Editing a Minibinder Against Ferredoxin

The target was ferredoxin, with this sequence: MPNKNNKFANNVAGKMYVDDSCIACDACVTAAPACFAMDENDGHAYVKKQPNTPEEEERAREAMETCPVEAIGNDGES

The starting minibinder had this sequence: SLHMMKIEMIYEAITRKFQSEEAKRRAEEAFLIALRRPSKENLYRLVRELRAGAETAKKKNRRRAFRAIDAIVEMVEAD

Backbone model:
């Protein structure tokens, strides 16, 4: 389960976030390149843009489902 | 299967960080055996090799590696 209390500081504010379970695989950036980027210095993905079109939302959902360590959450504002 | 896809993603991400080429080779052998036949015995062998290899990684990478290996165990035990 992703945990919003452990999200990386460079996630842009919003519902989606990457937490500190991320192992820097390429799956989320590949699935949703409009919304996710890799922080090369710290070695983890982060949300660079919150999804705000139907296509972006679908790609972000795919990124969440594909993440092998469940590091991507969508409860960042609850 | 979906589990084996995620196991492969974890395997590739964490073995990249192993500092021992022997650890990488042992993990690869165990992974290929599990890929061919994903029995619990073969998957636990993979887990054992991944844990041993994670000890060779730099300290900053070990915690995430072990948590990711625990995710493999959870997938194996859910079956």
């Amino acid at each position: 389960m992703p945990n919003k209390n452990n999200k990386f500081a460079n996630n842009v504010a919003g519902k989606m976030y990457v937490d500190d379970s991320c192992i820097a695989c390429d799956a989320c950036v590949t699935a949703a390149p409009a919304c996710f980027a890799m922080d090369e210095n710290d070695g983890h993905a982060y949300v660079k843009k919150q999804p705000n079109t139907p296509e972006e939302e679908e790609r972000a959902r795919e990124a969440m489902e594909t993440c092998p360590v469940e590091a991507i959450g969508n409860d960042g504002e609850s | 299967s979906l589990h084996m896809m995620k196991i492969e993603m974890i395997y590739e991400a964490i073995t990249r960080k192993f500092q021992s080429e022997e650890a990488k080779r042992r993990a690869e052998e165990a992974f290929l055996i599990a890929l061919r036949r994903p029995s619990k015995e073969n998957l636990y062998r993979l887990v054992r090799e991944l844990r041993a290899g994670a000890e060779t990684a730099k300290k900053k990478n070990r915690r995430r590696a072990f948590r990711a290996i625990d995710a493999i165990v959870e997938m194996v035990e859910a079956d």

All structures and changes in binding described here were computed by a model, and none was observed in an experiment.

The first variant carried K6L, in helix 1 of the binder, and its predicted binding was much weaker than that of the starting design. The lysine had donated a hydrogen bond to the backbone of target E65 while lying against target T66 and P68. Leucine has no side-chain donor, which may explain the loss, although this variant could not be placed reliably on the target.

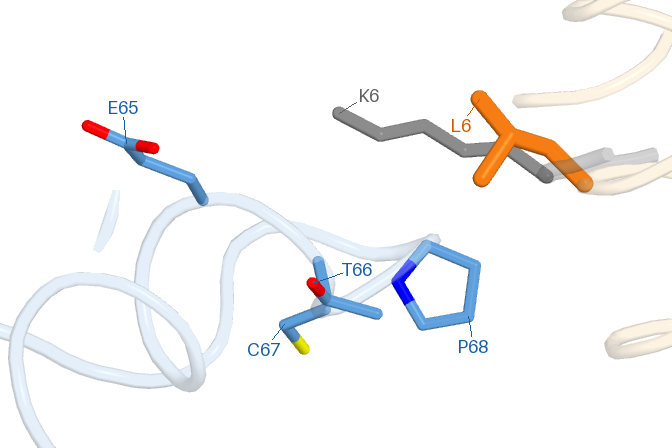
Binder edit K6L near target E65, T66, C67 and P68, with the old side chain gray, the new one orange and target residues blue, as in all the close-ups. Dashes in these pictures mark polar contacts in a single prediction; the text goes by what most predictions agree on, which may be fewer bonds.

I10T, one turn along the same helix, was predicted to be very harmful. The isoleucine had nestled among target I23, P68 and V69, a hydrophobic patch formed by loop residues. Threonine is smaller and more polar, so it probably suited this patch poorly. No dependable model of the complex emerged.

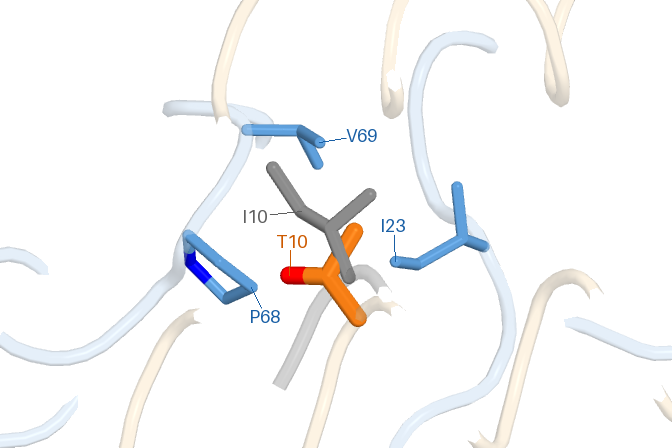
Binder edit I10T with target I23, P68 and V69.

The K6A variant underperformed the starting design in silico by a wide margin. Alanine still met target P68, but it lost the contact with target T66 and the hydrogen bond to the E65 backbone. Contact with the proline alone was apparently not enough.

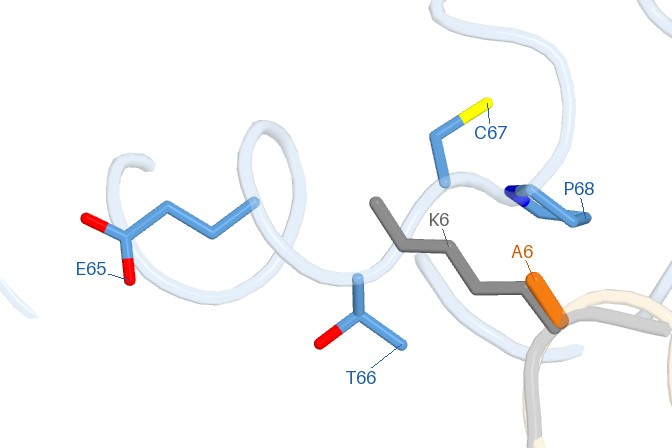
Binder edit K6A with target E65, T66, C67 and P68.

With K6Q, predicted binding was far weaker. Glutamine can donate hydrogen bonds, but it is shorter than lysine and uncharged, and it retained only the contact with target P68. Elsewhere, the salt bridge between binder R63 and target D20 disappeared. Polarity by itself did not seem to replace the lysine.

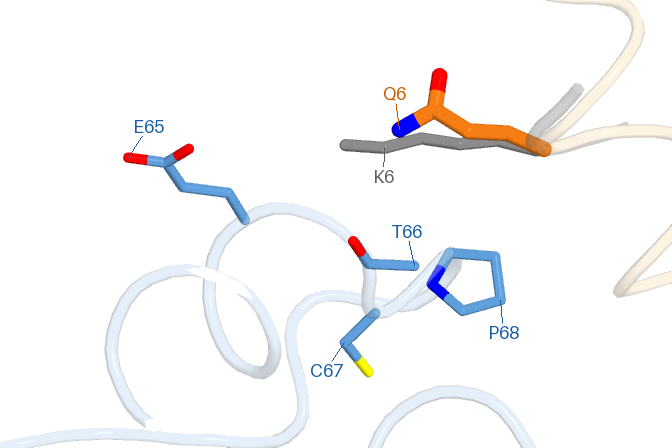
Binder edit K6Q with target E65, T66, C67 and P68.

R63N, in helix 4 of the binder, was predicted to be damaging. The arginine had formed a salt bridge with target D20, whereas the short, neutral asparagine made no lasting contact. Binder R67 also lost its hydrogen bond to target S21. This acidic loop of the target appeared to favor a long, positive partner.

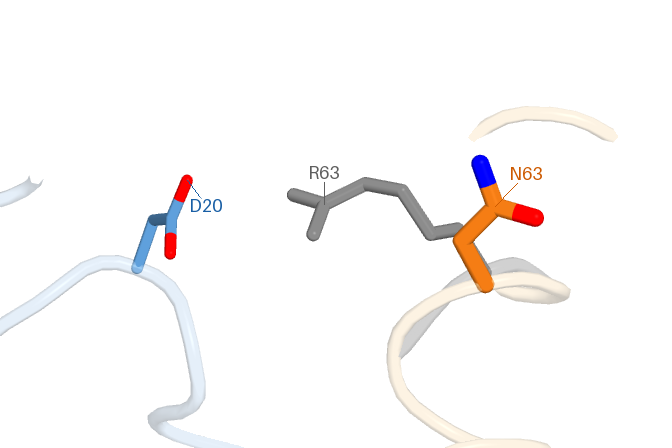
Binder edit R63N with target D20.

Farther along helix 4, A71S was predicted to be harmless but brought no gain. The alanine had only grazed target P68, and serine had no consistent contact with the target. Exchanging one small side chain for another changed little, so the starting sequence remained the working design.

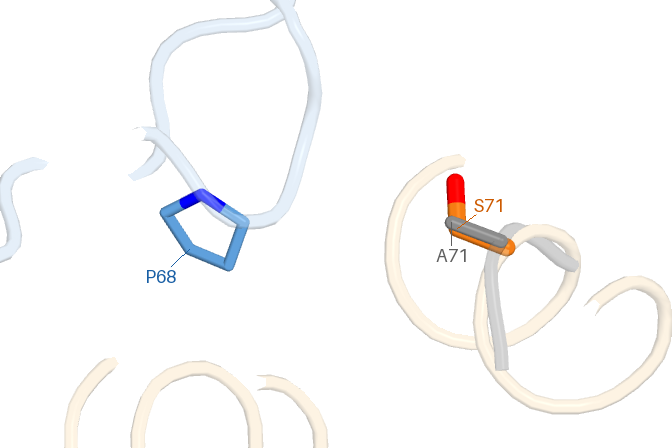
Binder edit A71S with target P68.

The A71M variant outperformed the working design in silico. Where alanine had hardly reached the target, methionine lay against target V69 and E70. Its long, flexible, nonpolar side chain probably spanned a gap that neither alanine nor serine could fill. This variant became the working design.

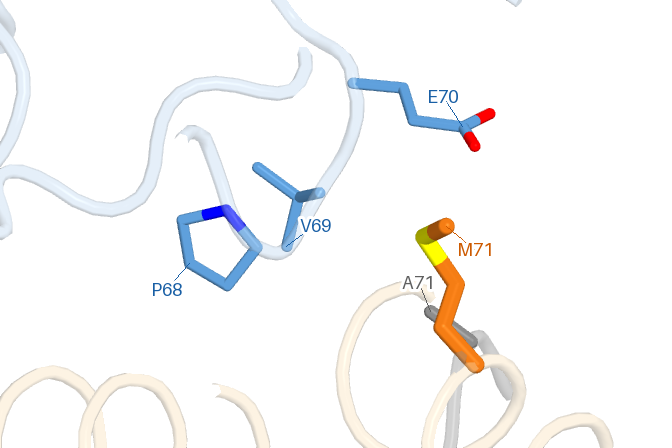
Binder edit A71M with target P68, V69 and E70.

A13G, in helix 1, was predicted to be severely damaging. The alanine's methyl group had fitted against target I23 and C25, and glycine kept only a faint touch of I23. Glycine also tends to destabilize helices, so both lost packing and a looser helix may have contributed.

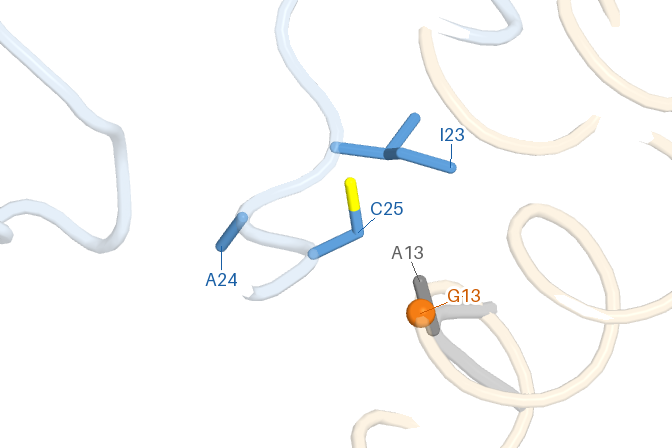
Binder edit A13G with target I23, A24 and C25.

Predicted binding was much weaker after A68F, in helix 4. The alanine had sat directly against target I23, and the phenylalanine variant yielded no trustworthy binding arrangement. The likely explanation was crowding, since a snug site for a methyl group may have no room for an aromatic ring.

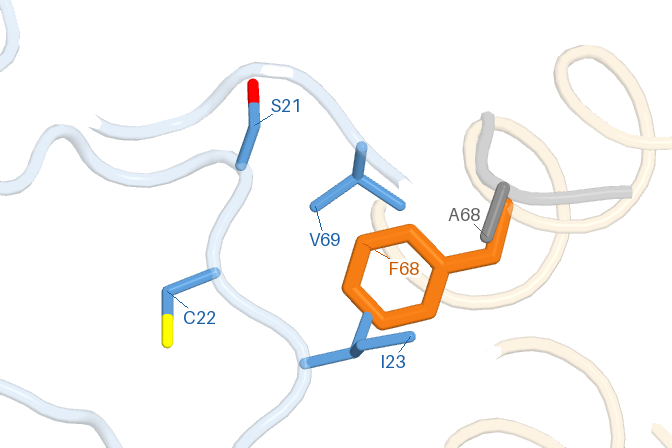
Binder edit A68F, with the variant laid onto the earlier design's pose, beside target S21, C22, I23 and V69.

K6R was predicted to be tolerated, leaving binding about level with the working design. Lysine's hydrogen bond to the target E65 backbone and its packing against P68 gave way to a hydrogen bond to the target P68 backbone and a salt bridge with E70. A long, positive side chain seemed able to serve here through either set of partners. With no clear gain, the lysine stayed.

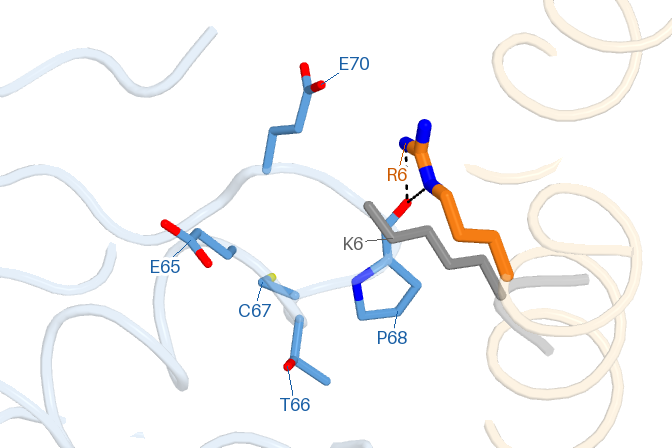
Binder edit K6R with target E65, T66, C67, P68 and E70.

K6Q, now made in the design containing M71, underperformed in silico, though less severely than before. The hydrogen bond to the target E65 backbone was lost again, and glutamine only brushed target P68. Set beside the arginine result, this suggested that position 6 needed both reach and positive charge.

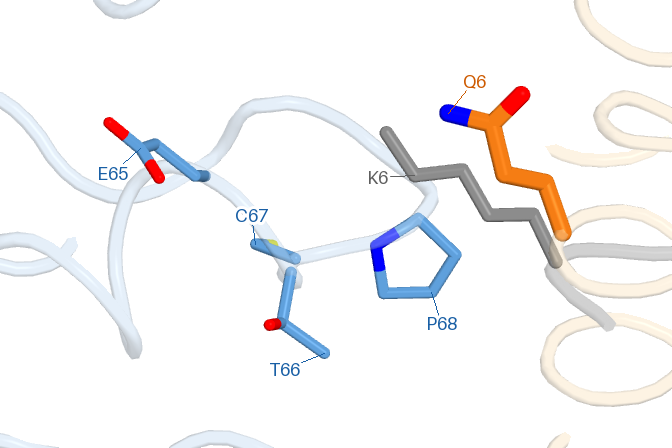
Binder edit K6Q with target E65, T66, C67 and P68.

E12T, in helix 1, left predicted binding essentially unchanged. Neither glutamate nor threonine made a persistent contact with the target, which probably explained why removing the charge mattered so little. The edit was not kept.

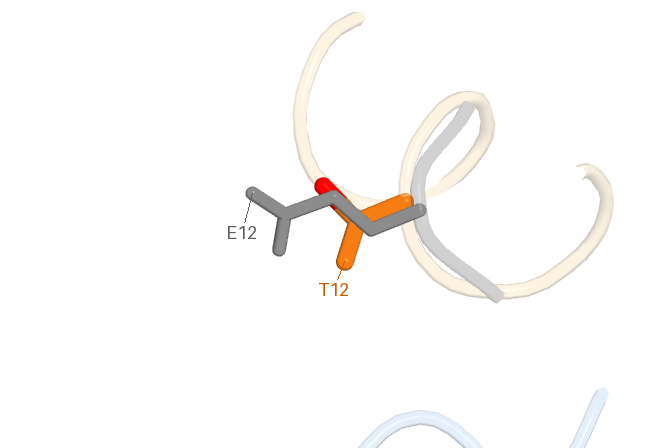
Binder edit E12T, with no target residue close enough to be drawn.

K17Y, farther along that helix, was predicted to be advantageous. The lysine had merely skimmed target I23, A24 and G43, whereas tyrosine made a hydrogen bond to the I23 backbone. Helix 4 contacts shifted too. Binder K60 gained a hydrogen bond to the backbone of target D42, and binder R64 gained one to the backbone of target G43 while giving up its contact with target F8 and its bond to the D20 backbone. The benefit may have come from tyrosine's own bond, from this rearrangement or from both. Y17 joined M71 in the working design.

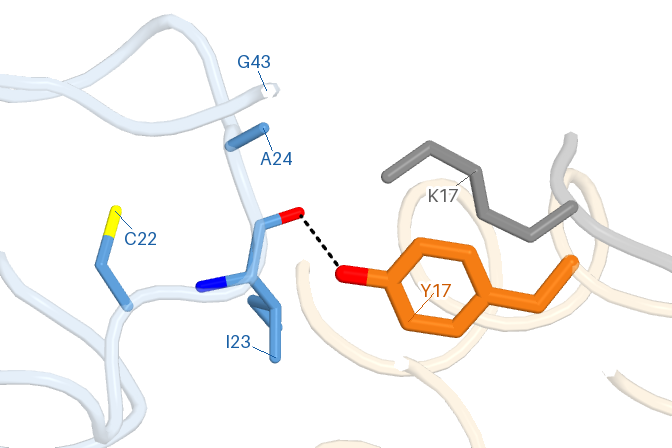
Binder edit K17Y with target C22, I23, A24 and G43.

M5L, near the start of helix 1, was predicted to be harmless, with no real improvement. One hydrophobic side chain replaced another, and neither engaged the target consistently. The working design kept its methionine.

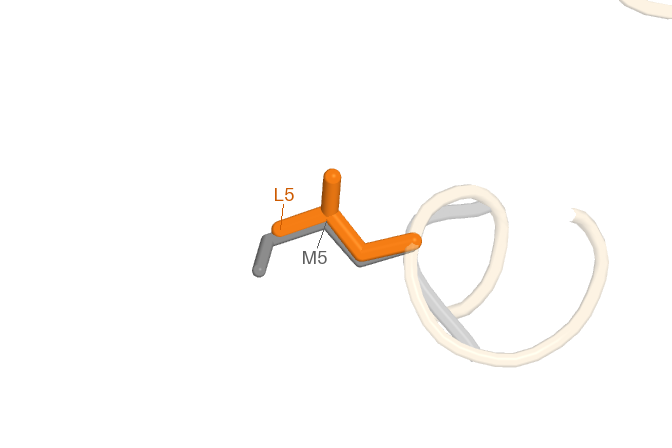
Binder edit M5L, with no target residue close enough to be drawn.

With A65V, in helix 4, predicted binding was stronger. Neither alanine nor valine had a sustained contact with the target, so direct contacts did not explain the result. Elsewhere, binder Y17 settled against target I23, and binder R64 and R67 gained hydrogen bonds to the backbones of target C22 and V69, respectively. The bond from binder K60 to target D42 was lost, as was the salt bridge from binder R67 to target D20. The bulkier valine may have adjusted how the binder's helices sat together. It was carried into the working design.

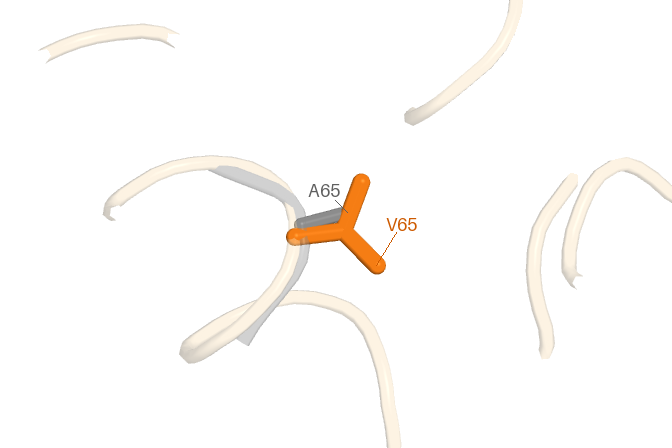
Binder edit A65V, with no target residue close enough to be drawn.

K6I was predicted to be highly harmful. Isoleucine maintained contact with target P68 but lost target T66 and could not supply the hydrogen bond to the E65 backbone. As with leucine and alanine, a purely nonpolar side chain appeared to be a poor substitute for lysine.

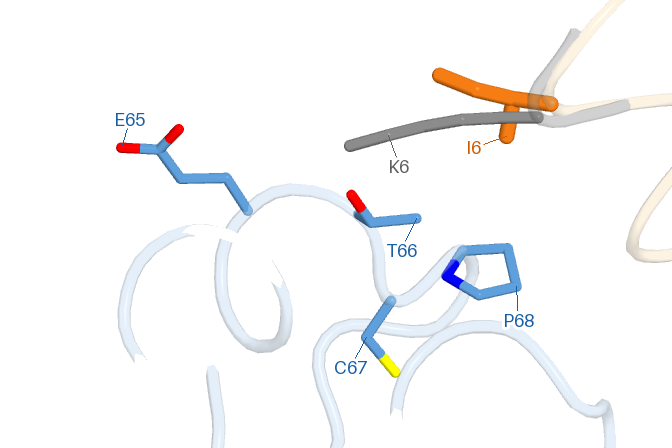
Binder edit K6I with target E65, T66, C67 and P68.

The I14W variant, altered in helix 1, greatly underperformed the working design in silico. Isoleucine had rested against target I23, but tryptophan found no stable contact with the target. Binder A13 also lost touch with target C25, while binder M9 gained a contact with target A27. The large ring may have displaced the helix from its close fit.

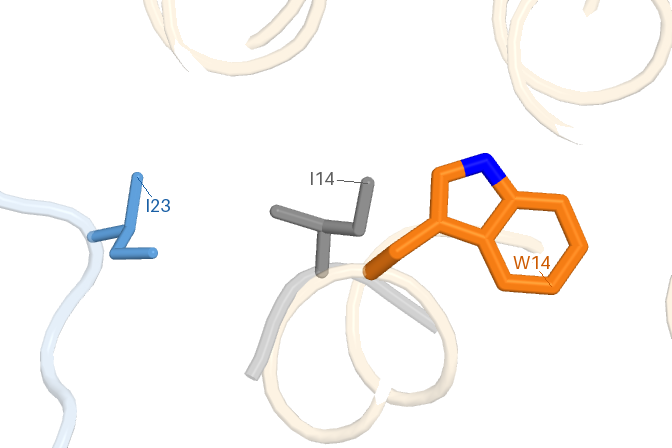
Binder edit I14W with target I23.

R64Q, in helix 4, was predicted to be tolerated, with binding about the same. Arginine's hydrogen bonds to the backbones of target C22 and G43 were replaced by glutamine's packing against target S21 and I23. The new contacts may have offset the lost ones, and the working design retained arginine.

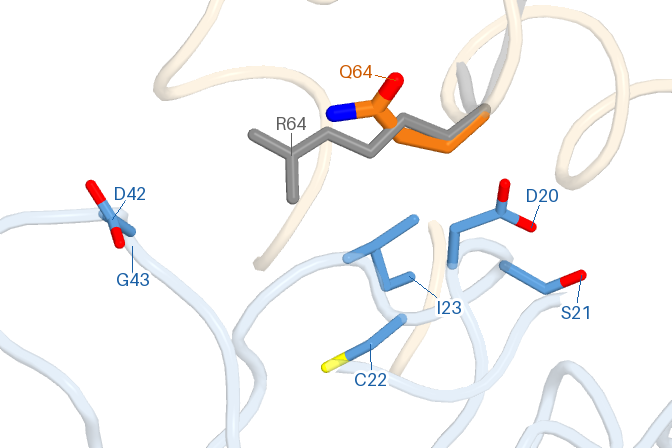
Binder edit R64Q with target D20, S21, C22, I23, D42 and G43.

The best design overall combined A71M, K17Y and A65V. Its predicted binding was far stronger than that of the starting design, and its interface was modelled with confidence.

The final sequence was: SLHMMKIEMIYEAITRYFQSEEAKRRAEEAFLIALRRPSKENLYRLVRELRAGAETAKKKNRRRVFRAIDMIVEMVEAD

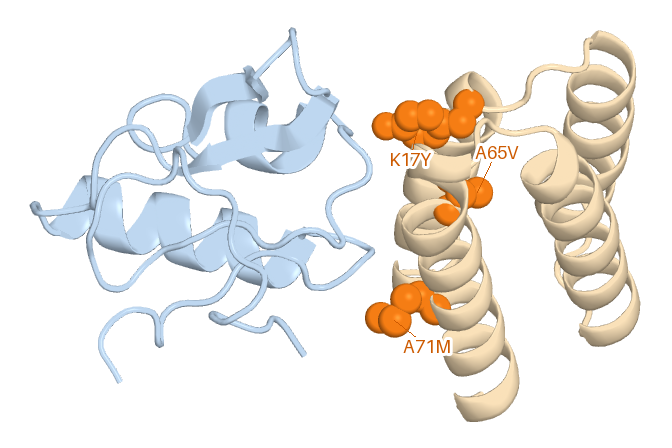
The whole final complex, with the target pale blue, the binder pale orange and the side chains that differ from the start shown as orange spheres.

Taken together, the predictions favored a close nonpolar fit around target I23, P68 and V69, supplied by binder helices 1 and 4. Binder I10 met this whole patch, M9 lay against target T66 and P68, and A13, I14 and A68 closed around target I23. Size appeared to matter in both directions, since threonine at binder position 10, glycine at 13, tryptophan at 14 and phenylalanine at 68 were all strongly disfavored. Where the original side chain scarcely met the target, a larger one could be useful: methionine at 71 reached target V69 and E70, and tyrosine at 17 bonded to the target I23 backbone. Valine was preferred to alanine at 65, apparently for indirect reasons.

Around that patch, the predictions favored long, positive side chains. Binder position 6 called for lysine or arginine, with every uncharged replacement tried faring worse, and position 63 did better with an arginine paired with target D20 than with asparagine. Binder R67 bonded to target S21 and the V69 backbone, although it was never edited. Position 64 accepted glutamine in place of arginine, and positions 5 and 12 were indifferent to the edits tried. The model thus favored keeping the positive charges at 6 and 63 and extending contacts at the margins, while avoiding either hollowing out or crowding the fit around target I23.